# Editing a minibinder against an EFG domain-containing protein

The starting design is a 76-residue minibinder that lays its second strand along a strand of the target, an elongation factor EFG domain-containing protein. Its first strand, second helix and N-terminal loop add side-chain contacts around that backbone pairing.

Target sequence: MGKWQVLEPIMNVEVSCPSEYQGELIGQVSRRNGVLISTDDSNNWFTINAEVPLNDMFGFATELRSSTQGKGDYTMEYCRYSPARADLTQHLIEQYNQQLEANRLMKKKNK

Starting binder: GPFLSKEEALAKLKAMRDFYEKKGKERLAEQVQRQIEAVESYENAFVKLQYVPLYDKEDGKEYPMGFVDLLVYDDN

This is the structural model for those sequences.
């Protein structure tokens, strides 16, 4: 048999807030498995550029807004594909195998 | 099901790229095009398509963007 590999999008994320919230931003990016590329803290404005797996970005906008009193902002752009972590990989492969089995049963029923 | 063949995923991504080109959202369309190229580079791939809101700095609005997780099968 062949082997499965799961790749997920890695996003280049730029997030900023007033400098008083910089701990919140750093913590949130770190908890989402982000890799910090650079930071800037000037004019009382703190900005992070990071690479974050897309599957770890869900809920980020809501968390950012609530932890920065609506003053945090972010954008993200596709960067590249990278191998997914083992737990996501196993989960997606299991989901796919379940879909294959369901499709086989539907095909058998229709014949 | 939640997983698409490579061909089905490419069709949806190309439609999304064309939609954003028509709306004048060239940066969003370029991001979709890069995903298309990544998906095309794998011969045996299945995909899980996800829609994620993406912020456009130029108009301050969020747009649904499709992104794919790739399941690549090496049948050797």
């Amino acid at each position: 048999m062949g082997k499965w590999q799961v790749l997920e999008p890695i996003m280049n994320v730029e997030v900023s807030c007033p400098s008083e919230y910089q701990g919140e931003l750093i913590g949130q990016v770190s908890r989402r498995n982000g890799v910090l590329i650079s930071t800037d803290d000037s004019n009382n404005w703190f900005t992070i550029n990071a690479e974050v797996p897309l599957n770890d970005m869900f809920g980020f906008a809501t968390e950012l807004r609530s932890s920065t009193q609506g003053k945090g902002d972010y954008t993200m752009e596709y960067c590249r594909y990278s191998p997914a972590r083992a737990d996501l990989t196993q989960h997606l492969i299991e989901q796919y195998n379940q879909q294959l089995e369901a499709n086989r049963l539907m095909k058998k029923k229709n014949k | 099901g939640p997983f698409l063949s490579k061909e089905e995923a490419l069709a949806k991504l190309k439609a999304m790229r064309d939609f954003y080109e028509k709306k004048g959202k060239e940066r969003l369309a370029e991001q979709v095009q890069r995903q298309i190229e990544a998906v095309e580079s794998y011969e045996n791939a299945f995909v899980k398509l996800q829609y994620v809101p993406l912020y456009d700095k130029e108009d301050g609005k969020e747009y649904p963007m499709g992104f794919v997780d790739l399941l690549v099968y090496d049948d050797n």

Every complex here is a computed model, so the binding outcomes are predictions rather than measurements.

## Step 1: Q35W, P53V, F67L

In the binder, helix residue Q35 rests on target Y78, P53 on the first strand grazes target Y74 and M76, and F67 on the second covers target P9, M11 and L54. Together, the edits are computed to be unfavorable.

W35 adds target M11 and L54, V53 stays peripheral, and L67 trades target M11 for F58. Binder Q50 also loses its hydrogen bond to target N55. The smaller leucine may fill the hydrophobic patch less well, though no single edit can be blamed.

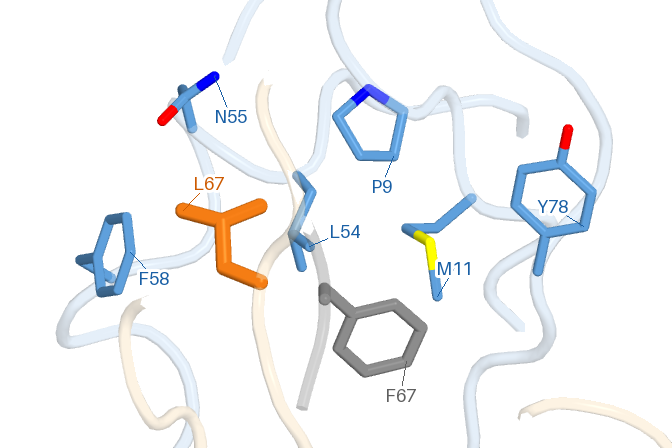
F67L beside target P9, M11, L54 and F58, with the old side chain gray, the new one orange and target residues blue. In every panel, a dashed line is a polar contact in that particular model; some don't hold up in repeat predictions, and the text doesn't count them.

## Step 2: F3N

F3, in the binder's N-terminal loop, lies against target helix residues L92, Q95, Y96 and Q99. Asparagine here is computed to be unfavorable.

N3 adds a side-chain hydrogen bond to target Q99 but lets go of the rest of that helix. An exposed polar bond probably cannot repay the surface the ring buried.

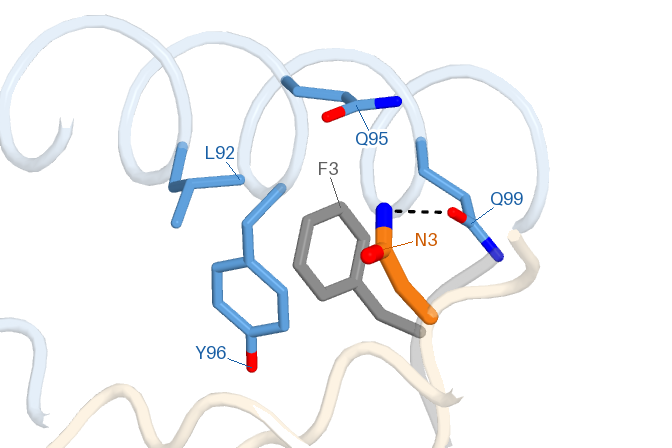
F3N with target L92, Q95, Y96 and Q99.

## Step 3: R34Q

Binder R34 leans from the second helix onto target Y78. The swap is computed to be favorable and is carried forward in the best design so far.

Q34 touches the same tyrosine, so the contacts don't explain the gain. Arginine had no salt bridge to the target, and a shorter, neutral residue may be easier to accommodate.

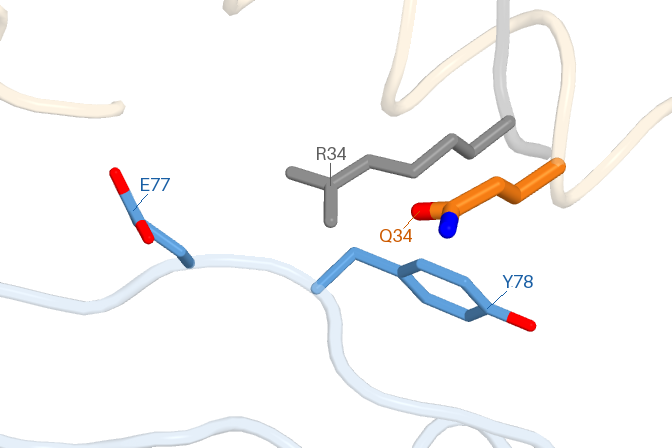
R34Q near target E77 and Y78.

## Step 4: Q31W, V52I, D69S

Binder helix residue Q31 touches target E77 and Y78, hydrogen-bonding to the latter's backbone. On the strands, V52 meets target L54 and F58, while D69 bonds to target N55, touches L92 and sits near the like-charged E8. This set is computed to be unfavorable.

W31 reaches target M11 and L54 but gives up the backbone bond, and binder F67 loses target M11 and Y78. I52 adds target M57, while S69 keeps only the bond to N55. Tryptophan may be competing with F67 for space, masking any benefit from removing the charge.

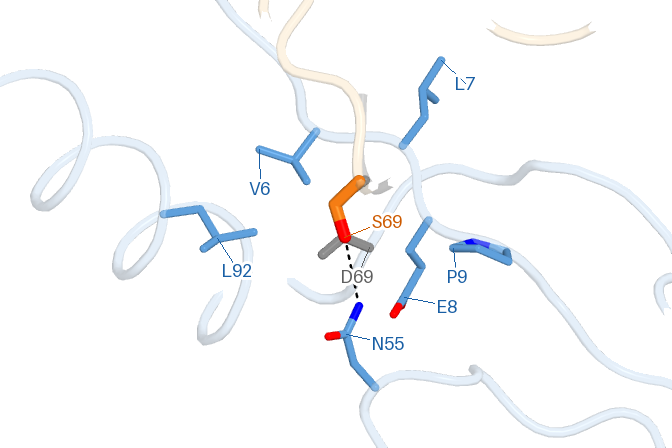
D69S among target E8, N55 and L92.

## Step 5: A38L

A38, on the binder's second helix, points its methyl group at target Y81. Enlarging it to leucine is computed to be unfavorable.

L38 still meets that ring, but binder Q31 loses its hydrogen bond to target Y78, and binder Q34 comes off the same residue. Leucine may be too long, nudging the helix away.

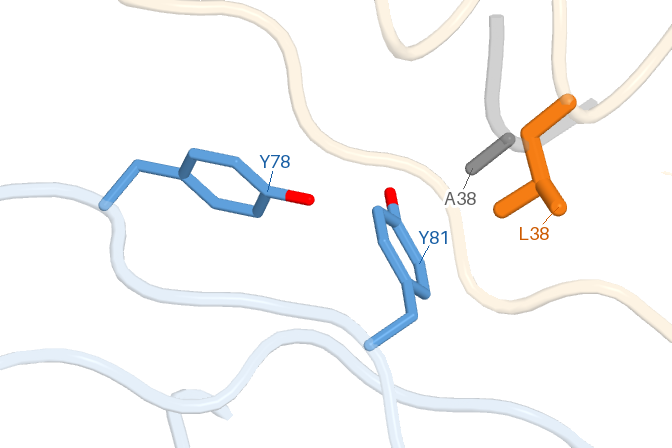
A38L with target Y78 and Y81.

## Step 6: A38I, K57H, D75Y

Binder A38 faces target Y81, loop residue K57 forms a salt bridge with target E14 and touches T75, and D75 in the tail only brushes target M1 and G2. The trio is computed to be unfavorable.

H57 lacks the salt bridge, and Y75 gains nothing. I38 retains its contact, but binder Q35 leaves target Y78. Either the lost charge pair or crowding under the helix could be responsible.

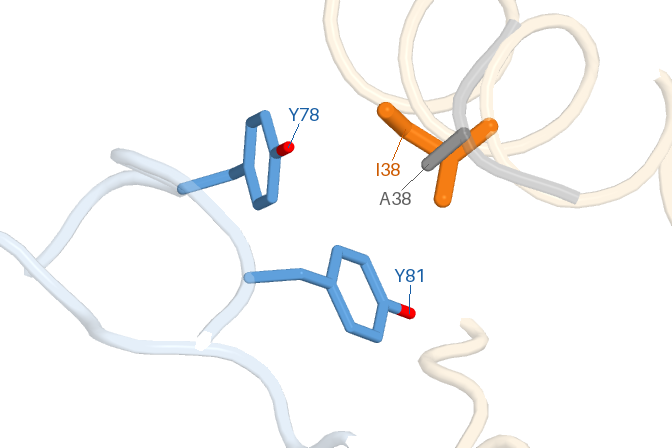
A38I beside target Y78 and Y81.

## Step 7: V72F

V72, on the binder's second strand, pairs backbone to backbone with target Q5. Phenylalanine is computed to be about neutral, so valine stays.

F72 preserves the pairing and adds packing against target Q5 and L7. The extra contact brings no clear gain, suggesting that this position works mainly through its backbone.

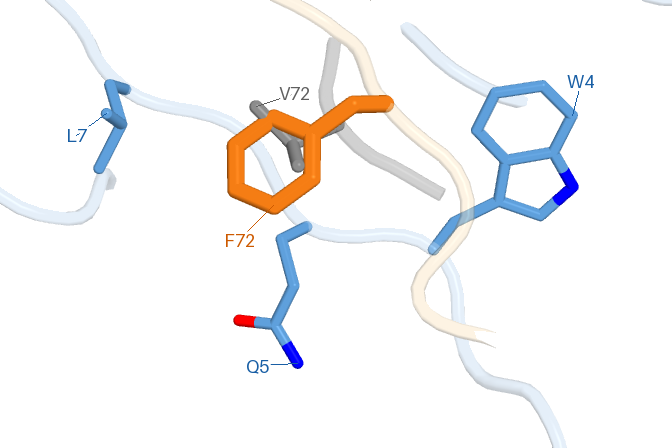
V72F alongside target W4, Q5 and L7.

## Step 8: F46L

From the binder's first strand, F46 nestles against target W4 and Y96. The edit is computed to be unfavorable.

L46 has the same partners, so the contacts alone give no explanation. A flat ring plausibly fits these aromatic neighbors more closely than a branched chain does.

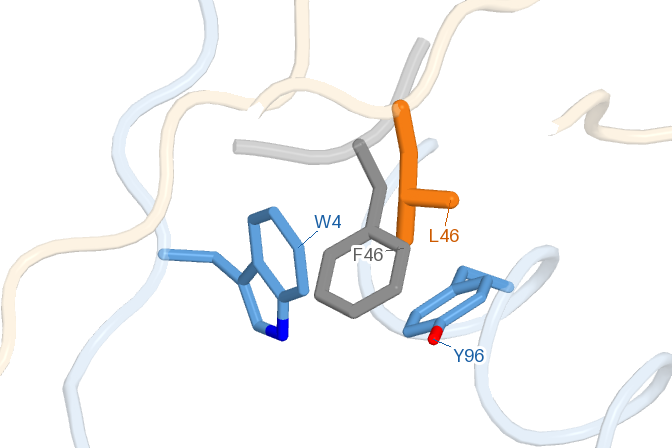
F46L with target W4 and Y96.

## Step 9: F3I

Back in the binder's loop, F3 lies across target Q95, Y96 and Q99. Isoleucine is computed to be unfavorable.

I3 keeps the backbone bond to target Q99 but packs only against Q95 and Y96. Taken with F3N, this suggests that the site rewards the ring's breadth as well as its hydrophobicity.

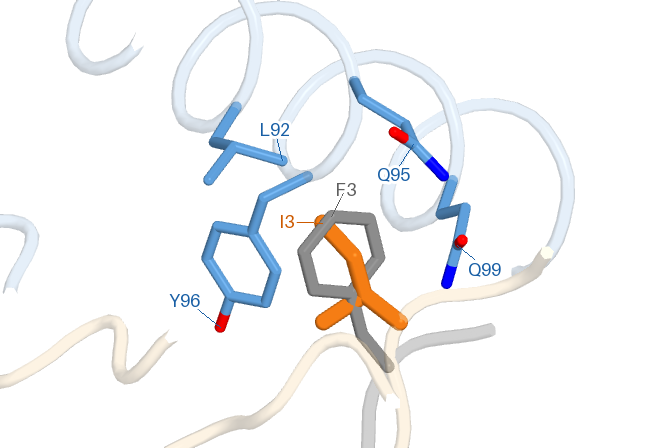
F3I against target L92, Q95, Y96 and Q99.

## Step 10: A38V

Binder A38, touching target Y81, now becomes valine. This is computed to be favorable, and A38V joins R34Q in the best design so far.

V38 stays on target Y81, which gains packing from binder Q35 and loses it from binder L70. Valine probably adds useful nonpolar surface without the extra bulk of leucine or isoleucine.

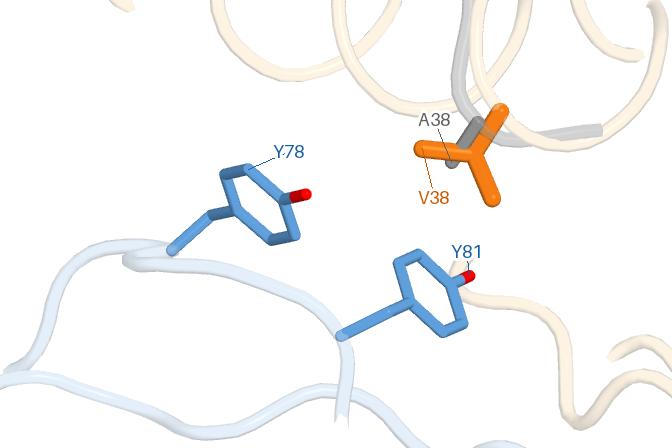
A38V near target Y78 and Y81.

## Step 11: F67I

Binder F67 now spans target P9, M11, L54 and Y78. Replacing it is computed to be strongly unfavorable.

I67 reaches only target L54, and hydrogen bonds from binder Q35 and Y73 disappear too. The ring likely seats the binder in a way that isoleucine cannot, which also fits the result with leucine in step 1.

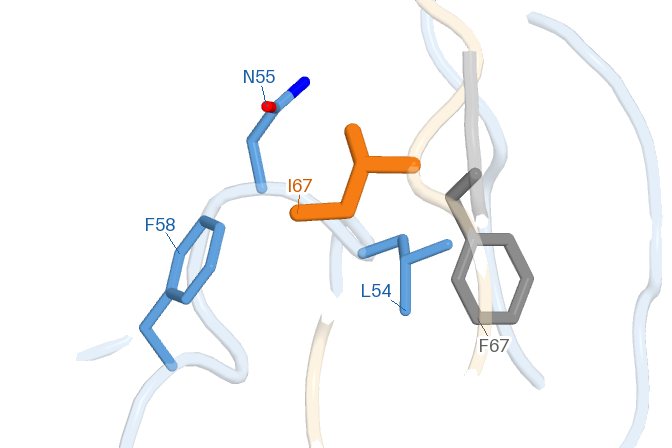
F67I, with the old binder laid onto the new pose, near target L54, N55 and F58.

## Step 12: E62H, V68A, D69T

All three sit on the binder's second strand. E62 has no lasting target contact, V68 bonds through its backbone to target Y81, and D69 bonds to target N55 and touches L92, close to the acidic E8. The combination is computed to be favorable, and all three edits are kept.

H62 remains off the interface, and A68 retains the backbone bond. T69 still bonds to target N55 and now packs against E8. Relief of charge repulsion is a plausible reason, but no variant isolates it, and removing that charge was not enough in step 4.

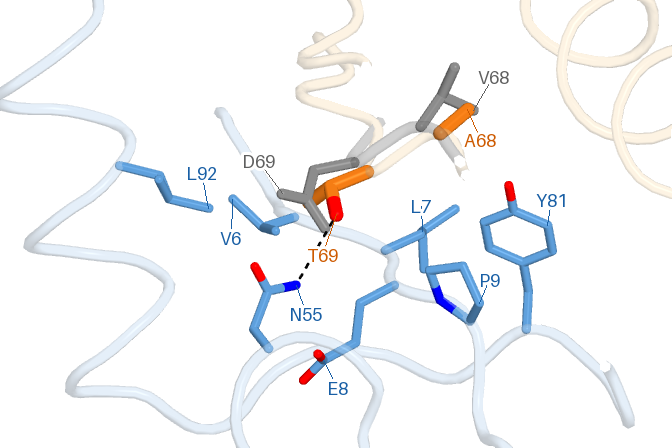
D69T and V68A with target E8, N55, Y81 and L92.

## Step 13: F3L, Y42L, L71R

Binder F3 covers the target helix around Y96, loop residue Y42 touches target L7, and L71 on the second strand sits against target W4 and Y96. These edits are computed to be strongly unfavorable.

Neither new leucine holds a steady contact. R71 keeps only target W4, and binder F46 also loses target Y96. Smaller side chains and a charge in a nonpolar cluster may both contribute.

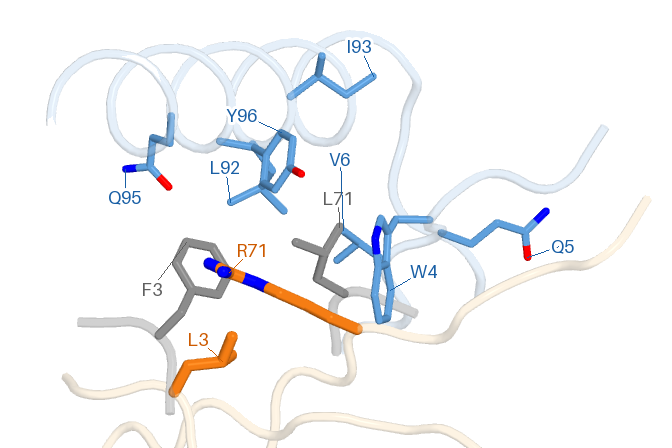
L71R and F3L around target W4, L92, Q95 and Y96.

## Step 14: Y55R

Y55, on the binder's first strand, rests on target T75. Arginine is computed to make little difference and is not kept.

R55 exchanges that packing for a salt bridge with target D73. The two interactions may be of similar worth, since water competes for exposed charges.

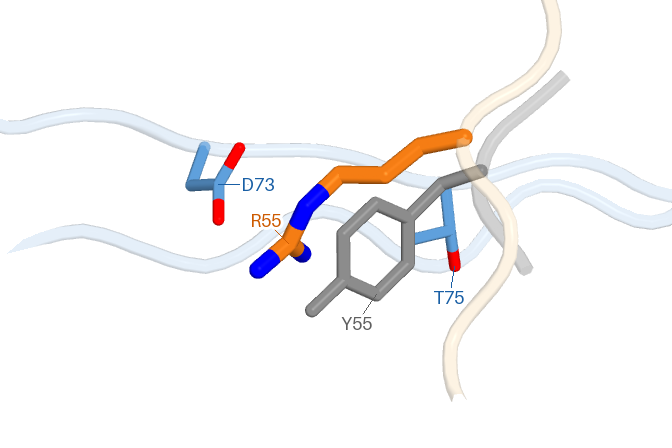
Y55R with target D73 and T75.

## Step 15: Q35F, V38F, L70F

Binder Q35, V38 and L70 surround target Y81, with Q35 hydrogen-bonding to it and L70 also pairing with the backbone of target L7. Three phenylalanines are computed to be unfavorable by a wide margin.

All three touch target Y81, and F38 and F70 add packing on target L7, but the hydrogen bond from position 35 is gone. So many rings probably overcrowd this corner.

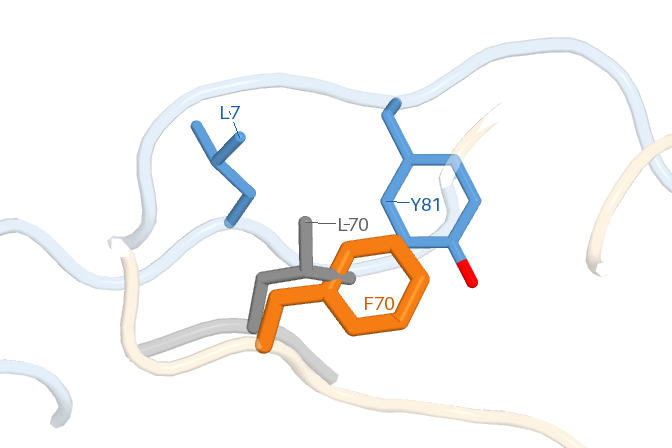
L70F beside target L7 and Y81.

## Step 16: Q34F, L70E, V72A

Binder Q34 touches target Y78, L70 touches target Y81, and V72 touches target Q5. Changing them together is computed to be strongly unfavorable.

F34 keeps its partner and the strand pairing survives, but E70 shifts from target Y81 to L7, and A72 loses its side-chain contact. Placing a carboxylate among nonpolar groups is a likely cost, though the edits cannot be separated.

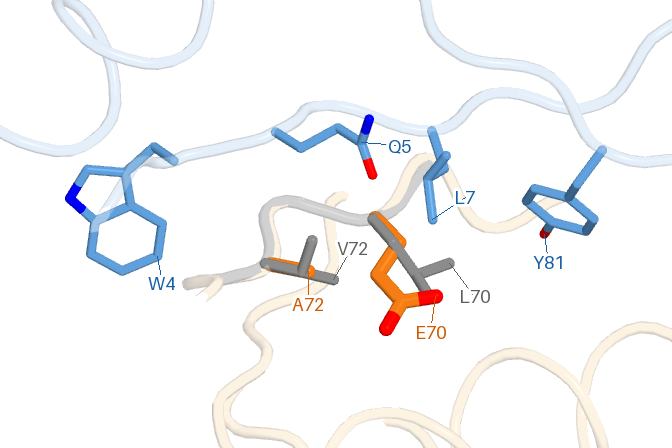
L70E and V72A with target Q5, L7 and Y81.

## What this target wants

The best design overall comes from step 12 and carries R34Q, A38V, E62H, V68A and D69T. It is computed to be far more favorable than the start, with a confidently modeled interface.

Final binder: GPFLSKEEALAKLKAMRDFYEKKGKERLAEQVQQQIEVVESYENAFVKLQYVPLYDKEDGKHYPMGFATLLVYDDN

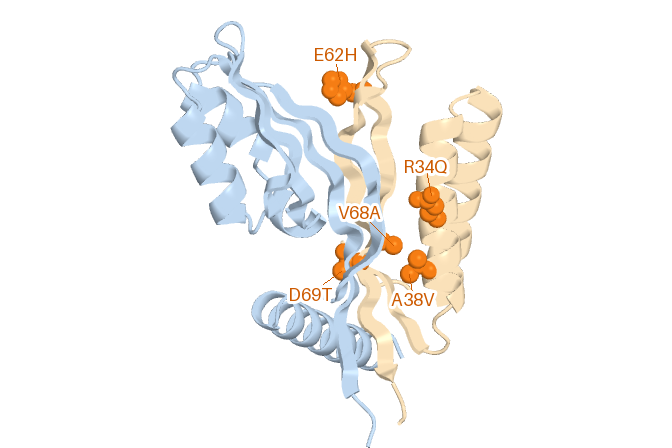
The final complex, with the target pale blue, the binder pale orange and side chains that differ from the start as orange spheres.

The predictions favor a binder whose L70, V72 and D74 pair with the backbone of target L7, Q5 and K3, flanked by hydrophobic anchors. Those are F67 on the target's P9/M11/L54 patch, F3 on the target helix, and F46 with L71 against target W4 and Y96. All three phenylalanines fare better than the smaller replacements tried.

Around target Y78 and Y81, the models prefer moderate size: glutamine at binder position 34, valine at 38, and hydrogen-bonding glutamines retained at 31 and 35. Near target E8, a neutral threonine at binder position 69 looks suitable, although that evidence comes from a combined edit. Binder positions 55 and 72 each tolerate a quite different residue without clear gain.

The predictions argue against shrinking the aromatic anchors and, more tentatively, against crowding the helix face or putting charges at binder positions 70 and 71.